The target is small ribosomal subunit protein uS10 from Rhodopirellula baltica.

Target sequence: MSTGPSEVIRIRMEAYDHAVLDQSARDIVDTVKATASIVHGPIPLPTRIERYTVLSSPFVNKKARQQYEIRTHKRLVDIVQASAKTIEALNKLSLPAGVDIKIKASAR

Starting antibody Fv, with VH and VL each numbered sequentially: VH: QVQLVQSGAEVKKPGASVKVSCKAFGYTFTSYYMHWVRQAPGQGLEWVGWIDPKNGNTKYAQKFQGRVTMTRDTSISTAYMELSRLRSDDTAVYYCARAYDSSTMYPLGVWGQGTMVTVSS VL: DIQMTQSPSSVSASVGDRVTIACRASQDILNYLNWYQQRPGKAPQLLIYAASNLASGVPSRFSGSGSGTDFTLTINSLQPEDFATYYCQQGFIGGSTFGGGTKLEIK

Computed backbone of the complex, before any changes:
């Protein structure tokens, strides 16, 4: 089963570990190419940074505040006119824990 | 003759675990995805997840992630679904269902008879 | 998750009637839509896969159509054995969901 002529499948990927994220994006791109579909990306998107201040417990030193940040790295992959073989291969692909993926088709 | 035969009904208390089995007959067990689908009394169908019997890879519906484990034993052509930390709203008939053919994943062509799991105090 | 909405939730019809059941996806699922029949006390059975393909052994009075977000199951010339509950199911990428079901009752 193939998609329509202007169909695009967009995969949004997020992870805290950029190395794991980039390897996962490569696996997806390789899978799409191996099934002879057209792929664009991976495209890096702006990193989300969240900053937190945590007071040191069980310490009594008020000046010993700890700050940390959580960085969420993002990548985008577009698949143009994905074939049925591509969709089945993507469903079979095993990605490591910590990689969050959202997939959406766009009809034109 | 292609057939899926499930283990018998179970009665469990909240907080317990249940493991349902599904034995396959009449086809090459490792060639088709196996799914689990549940149906609460008087309610519709709810997809729980799938297992690829060839390699043991799984996919679970988000609602069950962290509470469900799907396994298989290829030597006896049997798939298993274990659901932990049971709640009363887990009361349902649990079906195993095989993919319609070896090249597709989600159309479900062969169904077991169902296993009633009742969770009550 | 992709939500699947079926309508109507129930329908009454007579033997020989033509019945149409609708299923709507919360996002584009191309044609990755399947239909099932469940008779009382029985496991579901696959009727239609990939929106419009009849599963093996399914009578030709069943047909499916649609793509994208809007799908229909049509039953021409209802038979007594067709009084059952019908479910749609999406199986696009990353998991599956079923519609809420449509109960087809004898008038």
């Amino acid at each position: 089963m193939s998609t329509g002529p202007s169909e695009v499948i967009r995969i949004r990927m997020e992870a805290y570990d950029h190395a794991v994220l980039d390897q996962s994006a490569r696996d997806i791109v390789d899978t799409v190419k191996a099934t002879a579909s057209i792929v664009h990306g991976p495209i890096p998107l702006p990193t989300r940074i969240e900053r937190y201040t945590v007071l040191s417990s069980p310490f009594v030193n008020k000046k010993a505040r700890q700050q940390y940040e959580i960085r969420t790295h993002k990548r985008l992959v577009d698949i143009v006119q994905a074939s049925a073989k591509t969709i089945e291969a993507l469903n079979k692909l095993s990605l490591p824990a910590g990689v969050d993926i959202k997939i959406k088709a766009s009809a034109r | 003759q292609v057939q899926l035969v499930q283990s018998g009904a179970e009665v469990k208390k909240p907080g317990a675990s249940v493991k349902v089995s599904c034995k396959a007959f009449g086809y090459t067990f490792t060639s088709y995805y196996m799914h689990w689908v549940r149906q609460a009394p008087g309610q519709g169908l709810e997809w729980v997840g799938w297992i690829d019997p060839k390699n043991g890879n799984t996919k679970y519906a988000q609602k069950f992630q962290g509470r469900v484990t799907m396994t298989r034993d290829t030597s006896i052509s049997t798939a298993y679904m274990e659901l932990s930390r049971l709640r009363s709203d887990d009361t349902a008939v649990y079906y195993c269902a095989r993919a319609y053919d070896s090249s597709t994943m989600y159309p479900l062509g062969v169904w077991g008879q169902g296993t009633m799991v009742t969770v009550s105090s | 998750d992709i939500q699947m909405t079926q309508s109507p939730s129930s329908v009454s019809a007579s033997v020989g009637d033509r019945v149409t059941i609708a299923c709507r996806a919360s996002q584009d699922i191309l044609n990755y839509l399947n239909w099932y029949q469940q008779r009382p006390g029985k496991a579901p059975q696959l009727l239609i896969y990939a929106a419009s393909n009849l599963a093996s052994g399914v009578p030709s009075r069943f047909s499916g159509s649609g793509s994208g977000t809007d799908f229909t199951l049509t039953i021409n010339s209802l038979q007594p054995e067709d009084f059952a509950t019908y479910y749609c199911q999406q199986g696009f990428i990353g998991g599956s969901t079923f519609g809420g079901g449509t109960k087809l009752e004898i008038k």

Every structure and outcome here is a prediction, and none comes from measurement.

## VH S102D/VL L30R

Problem: VH S102 in CDR-H3 has no stable target contact, while VL L30 in CDR-L1 rests against target E7 and A105. Does VH S102D/VL L30R leave binding intact?

Solution: No, it is predicted to impair binding severely. The mutant has no reliable pose, so contacts cannot explain the loss, and neither edit can be blamed individually. The starting design remains the current lead.

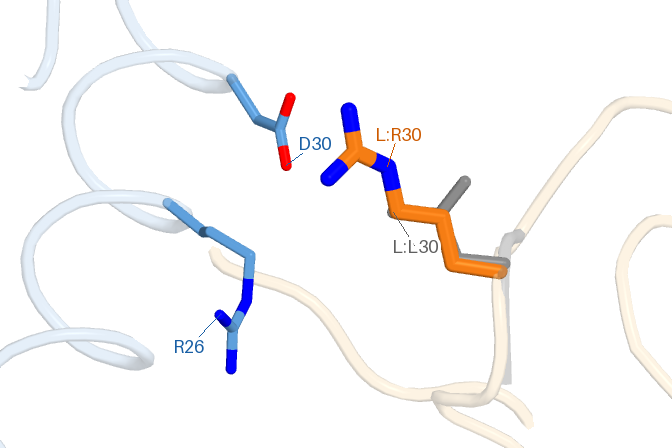
VL L30R with the old binder overlaid on the new pose, showing the old side chain in gray, the new in orange, and target R26 and D30 in blue. In every panel, a dashed line is a polar contact in that particular model; the text follows the consensus of the predictions, so the two can differ.

## VL G94F

Problem: VL G94 in CDR-L3 makes a backbone hydrogen bond to target N91. If you order VL G94F, should it bind better or worse than the current lead?

Solution: Neither; predicted binding is about the same. The phenylalanine keeps that bond and reaches target I28, L90, L93, L95, I101 and I103. The pose shifts, and VH Y33 now hydrogen-bonds to target E88 and K92. The contacts do not explain why the added hydrophobic packing brings no gain. The edit is set aside.

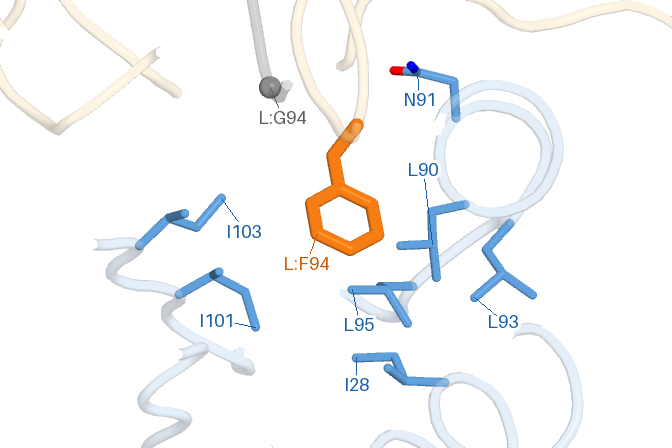
VL G94F with target I28, L90, N91, L93, L95, I101 and I103.

## VH T104N/VL L30Q

Problem: VH T104 in CDR-H3 grazes target E88, and VL L30 lies against target E7 and A105. Would you say VH T104N/VL L30Q binds more tightly or more loosely than the current lead?

Solution: More loosely, by prediction, so both edits are dropped. VH N104 still only grazes target E88. VL Q30 hydrogen-bonds to target E7 but loses A105. That bond may not repay the lost nonpolar contact, though either edit could be responsible.

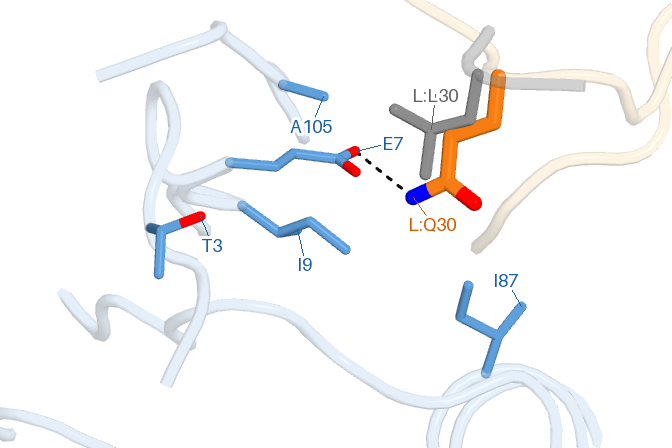
VL L30Q with target T3, E7, I9, I87 and A105.

## VH M105K

Problem: VH M105 in CDR-H3 lies against target N91 and K92. How does VH M105K change binding?

Solution: It sharply erodes predicted binding, and methionine stays. No dependable pose emerges, but a plausible reason is that lysine puts a positive charge beside target K92, where an uncharged side chain could pack without repulsion.

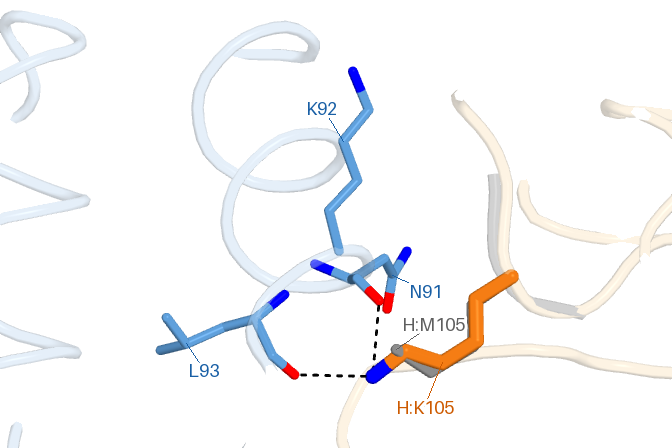
VH M105K with target N91, K92 and L93, the old binder overlaid on the new pose.

## VH L108F/VL G94F

Problem: VH L108 in CDR-H3 makes no lasting target contact, and VL G94 has its backbone bond to target N91. Would VH L108F/VL G94F hurt how the binder sticks?

Solution: No, it is predicted to help, and this mutant becomes the current lead. VL F94 keeps the bond and settles among target I11, I28, L90, L95, I101 and I103, a hydrophobic patch suited to an aromatic ring. The pose shifts: VH W50 meets target K92, VL F92 meets target I87, and the VH M105 backbone bonds to target E88.

Since VL G94F alone changes little, VH L108F appears to make the difference in this pairing. It still has no stable target contact, so it may act by shaping the loops.

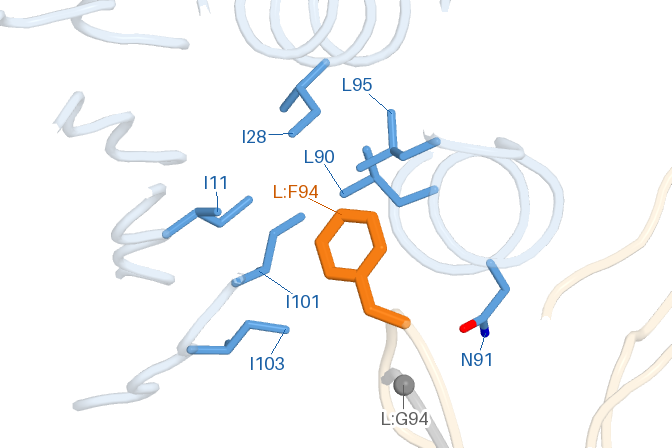
VL G94F with target I11, I28, L90, N91, L95, I101 and I103.

## VL L30V

Problem: In the current lead, VL L30 leans on target E7. If we introduce VL L30V, should we expect improvement?

Solution: No, expect no meaningful change. Valine touches target T3 and E7. Hydrogen bonds appear elsewhere, including one from VH Y106 to target N91, while VH M105 loses its bond to target E88. Exchanging nonpolar side chains probably offers the acidic E7 nothing new. The current lead stands.

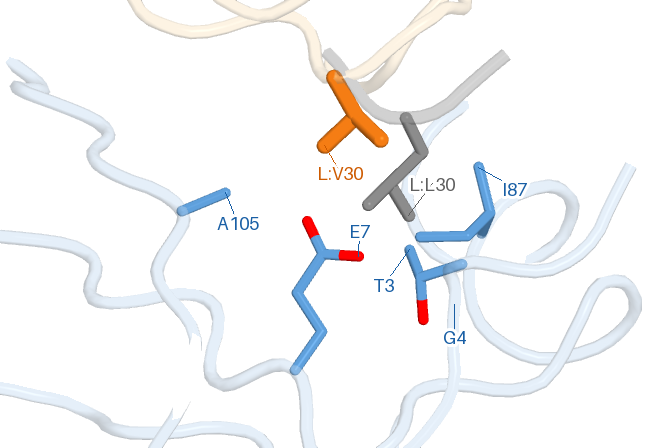
VL L30V with target T3, G4, E7, I87 and A105.

## VL F92V/F94S

Problem: In CDR-L3, VL F92 contacts target I9, I87 and A105, and VL F94 occupies the hydrophobic patch. Both backbones bond to target N91. Does VL F92V/F94S leave binding intact?

Solution: No, modelled binding is badly impaired, and both phenylalanines stay. The mutant cannot be placed on the target with confidence. Replacing two rings with smaller side chains, one polar, probably removes too much hydrophobic packing, although their shares cannot be separated.

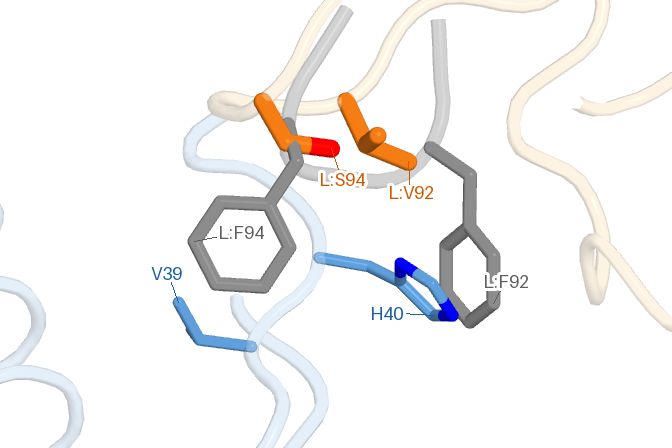
VL F92V/F94S with target V39 and H40, the old binder overlaid on the new pose.

## VL F94I

Problem: VL F94 touches target I11, I28, L90, L95, I101 and I103. You are weighing an order for VL F94I: does it bind better or worse than the current lead?

Solution: Neither; it is computed to bind about equally and is not adopted. Isoleucine reaches only target I101 and I103, and VL positions 92 and 94 lose their backbone bonds to target N91. Meanwhile, VH W50 gains contact with target L93 and S94. A sizeable hydrophobic side chain seems sufficient here, even without a ring.

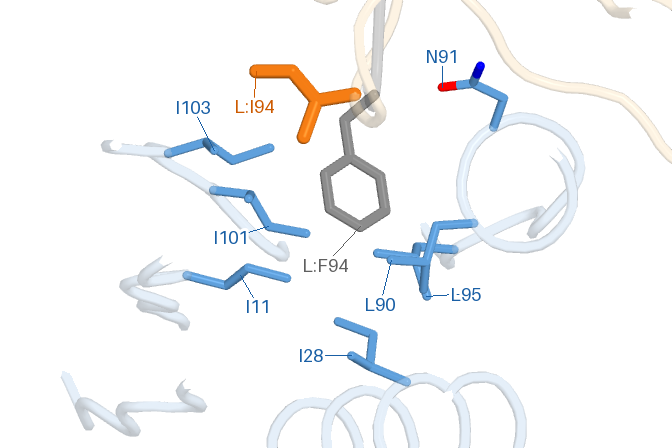
VL F94I with target I11, I28, L90, N91, L95, I101 and I103.

## VH T104Y

Problem: VH T104 now sits against target E88. Can you tell whether VH T104Y binds more tightly or more loosely than the current lead?

Solution: Neither; it is predicted to bind about as well, and threonine stays. Tyrosine only brushes target E88. Elsewhere, VH W50 gains target L93 and S94, while VL I93 loses target L90. The larger side chain apparently finds little extra surface to use.

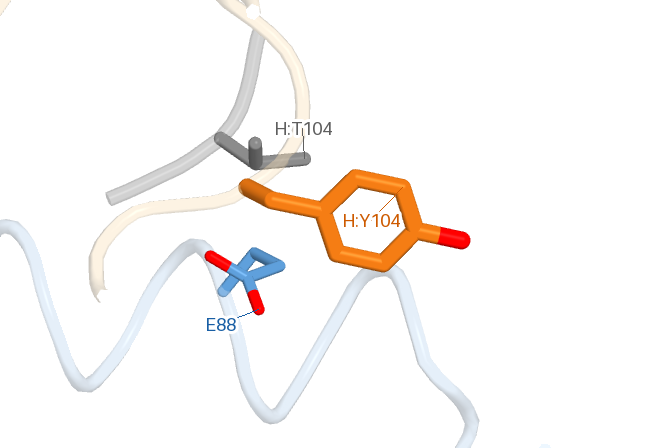
VH T104Y with target E88.

## VL F94T

Problem: VL F94 covers the patch around target L90, I101 and I103 and bonds through its backbone to target N91. Briefly, how does VL F94T change binding?

Solution: It greatly erodes predicted binding, leaves no trustworthy pose and is discarded. Threonine branches like the tolerated isoleucine but is smaller and carries a hydroxyl, which is probably costly to bury in this nonpolar patch.

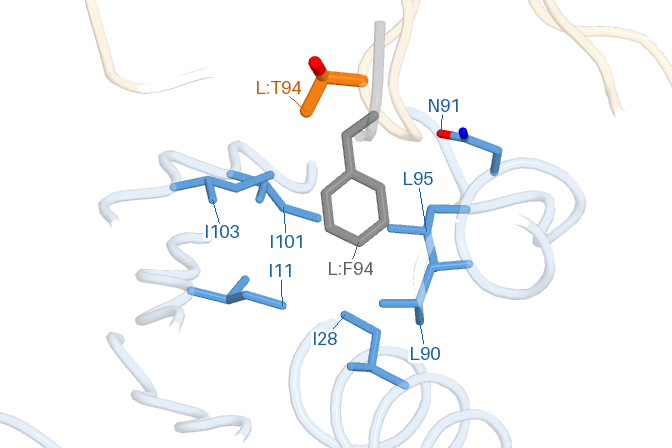
VL F94T with target I11, I28, L90, N91, L95, I101 and I103.

## VH M105P

Problem: VH M105 contacts target N91 and K92, and its backbone bonds to target E88. Would VH M105P hurt binding?

Solution: Probably, though the prediction is uncertain, and the current lead is kept. Proline retains target N91 but loses K92 and the bond to E88. Among other shifts, VL F92 loses target I9 and I87. Proline's short reach, constrained backbone and missing amide hydrogen could each contribute.

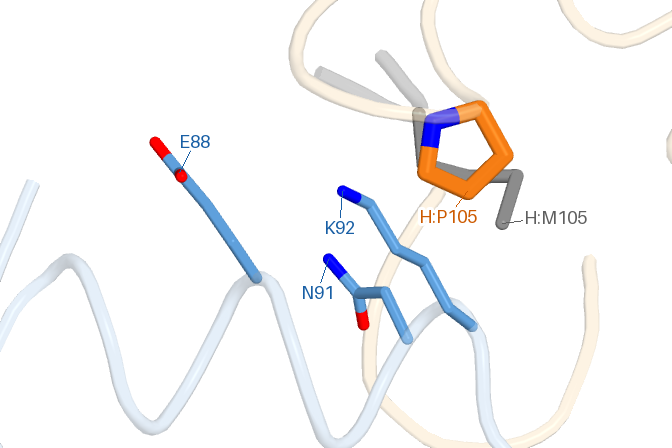
VH M105P with target E88, N91 and K92.

## VH T58D

Problem: VH T58 in CDR-H2 makes a backbone hydrogen bond to target S94. If we introduce VH T58D, should the binder improve?

Solution: No, expect essentially the same binding. Aspartate has no consistent target contact, while VH K59 gains contacts with target N91 and K92. The lost bond may be unimportant or offset by such gains. The edit is not kept.

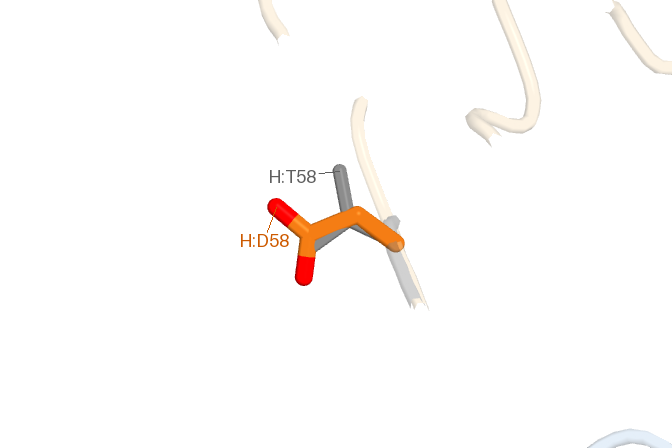
VH T58D, the old binder overlaid on the new pose, with no target residue close enough to draw.

## VL L30R

Problem: VL L30 still rests against target E7. Does VL L30R by itself leave the current lead's binding intact?

Solution: Yes, and it greatly improves predicted binding, making this mutant the current lead. Arginine forms a salt bridge with target E7, bonds to the backbone of target A82 and lies against target I87. Nearby, VL Q27 gains contacts with target K104 and A105.

A long, positive side chain probably satisfies polar partners that leucine cannot. The earlier loss with VH S102D/VL L30R may therefore reflect VH S102D or the absence of VH L108F/VL G94F.

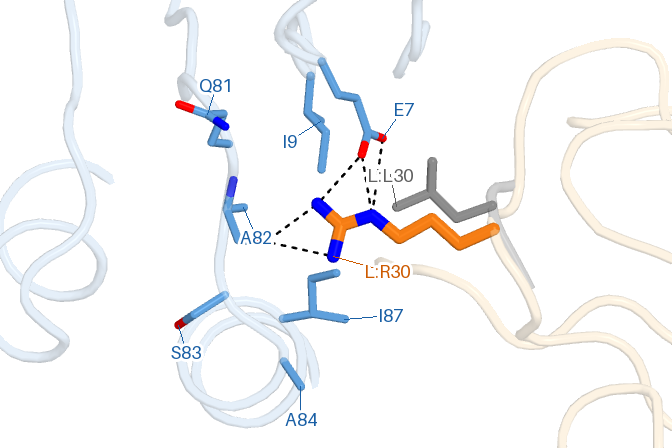
VL L30R with target E7, I9, Q81, A82, S83, A84 and I87.

## VH W50Q

Problem: VH W50 in CDR-H2 now only skims target N91, K92 and L93. Before ordering VH W50Q, would you expect better or worse binding than the current lead?

Solution: Better; predicted binding improves slightly, and the edit is kept. Glutamine just grazes target N91, and VL R30 loses its contact with target I87. These contacts do not explain the gain.

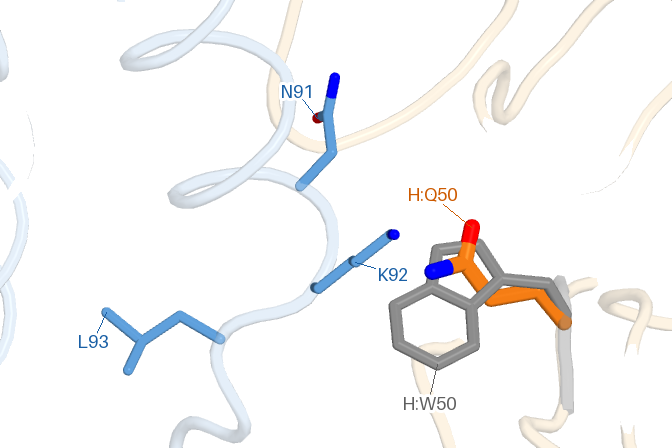
VH W50Q with target N91, K92 and L93.

## What the target wants

The best design carries VH W50Q/L108F and VL L30R/G94F. It has a confidently modelled interface and is predicted to bind far better than the start.

Final design: VH: QVQLVQSGAEVKKPGASVKVSCKAFGYTFTSYYMHWVRQAPGQGLEWVGQIDPKNGNTKYAQKFQGRVTMTRDTSISTAYMELSRLRSDDTAVYYCARAYDSSTMYPFGVWGQGTMVTVSS VL: DIQMTQSPSSVSASVGDRVTIACRASQDIRNYLNWYQQRPGKAPQLLIYAASNLASGVPSRFSGSGSGTDFTLTINSLQPEDFATYYCQQGFIFGSTFGGGTKLEIK

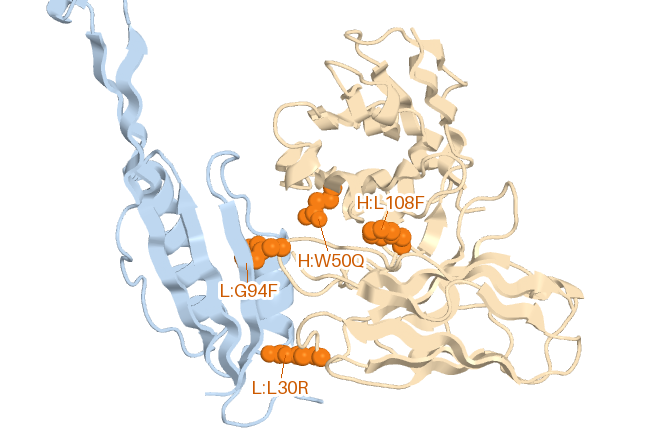
The final complex, with the target pale blue, the binder pale orange and side chains that differ from the start as orange spheres.

The predictions favor a hydrophobic CDR-L3, with VL F92, I93 and F94 covering target I9, I11, I87, L90, I101 and I103. VL position 94 accepts phenylalanine or isoleucine, though the gain over glycine appears only with VH L108F alongside. In this setting, VL position 30 does best with arginine, paired with target E7.

On VH, the predictions favor the flexible, uncharged M105 against target N91 and K92, and slightly prefer glutamine to tryptophan at position 50. They argue against lysine and probably proline at VH position 105, a small polar side chain at VL position 94, and shrinking both CDR-L3 phenylalanines together.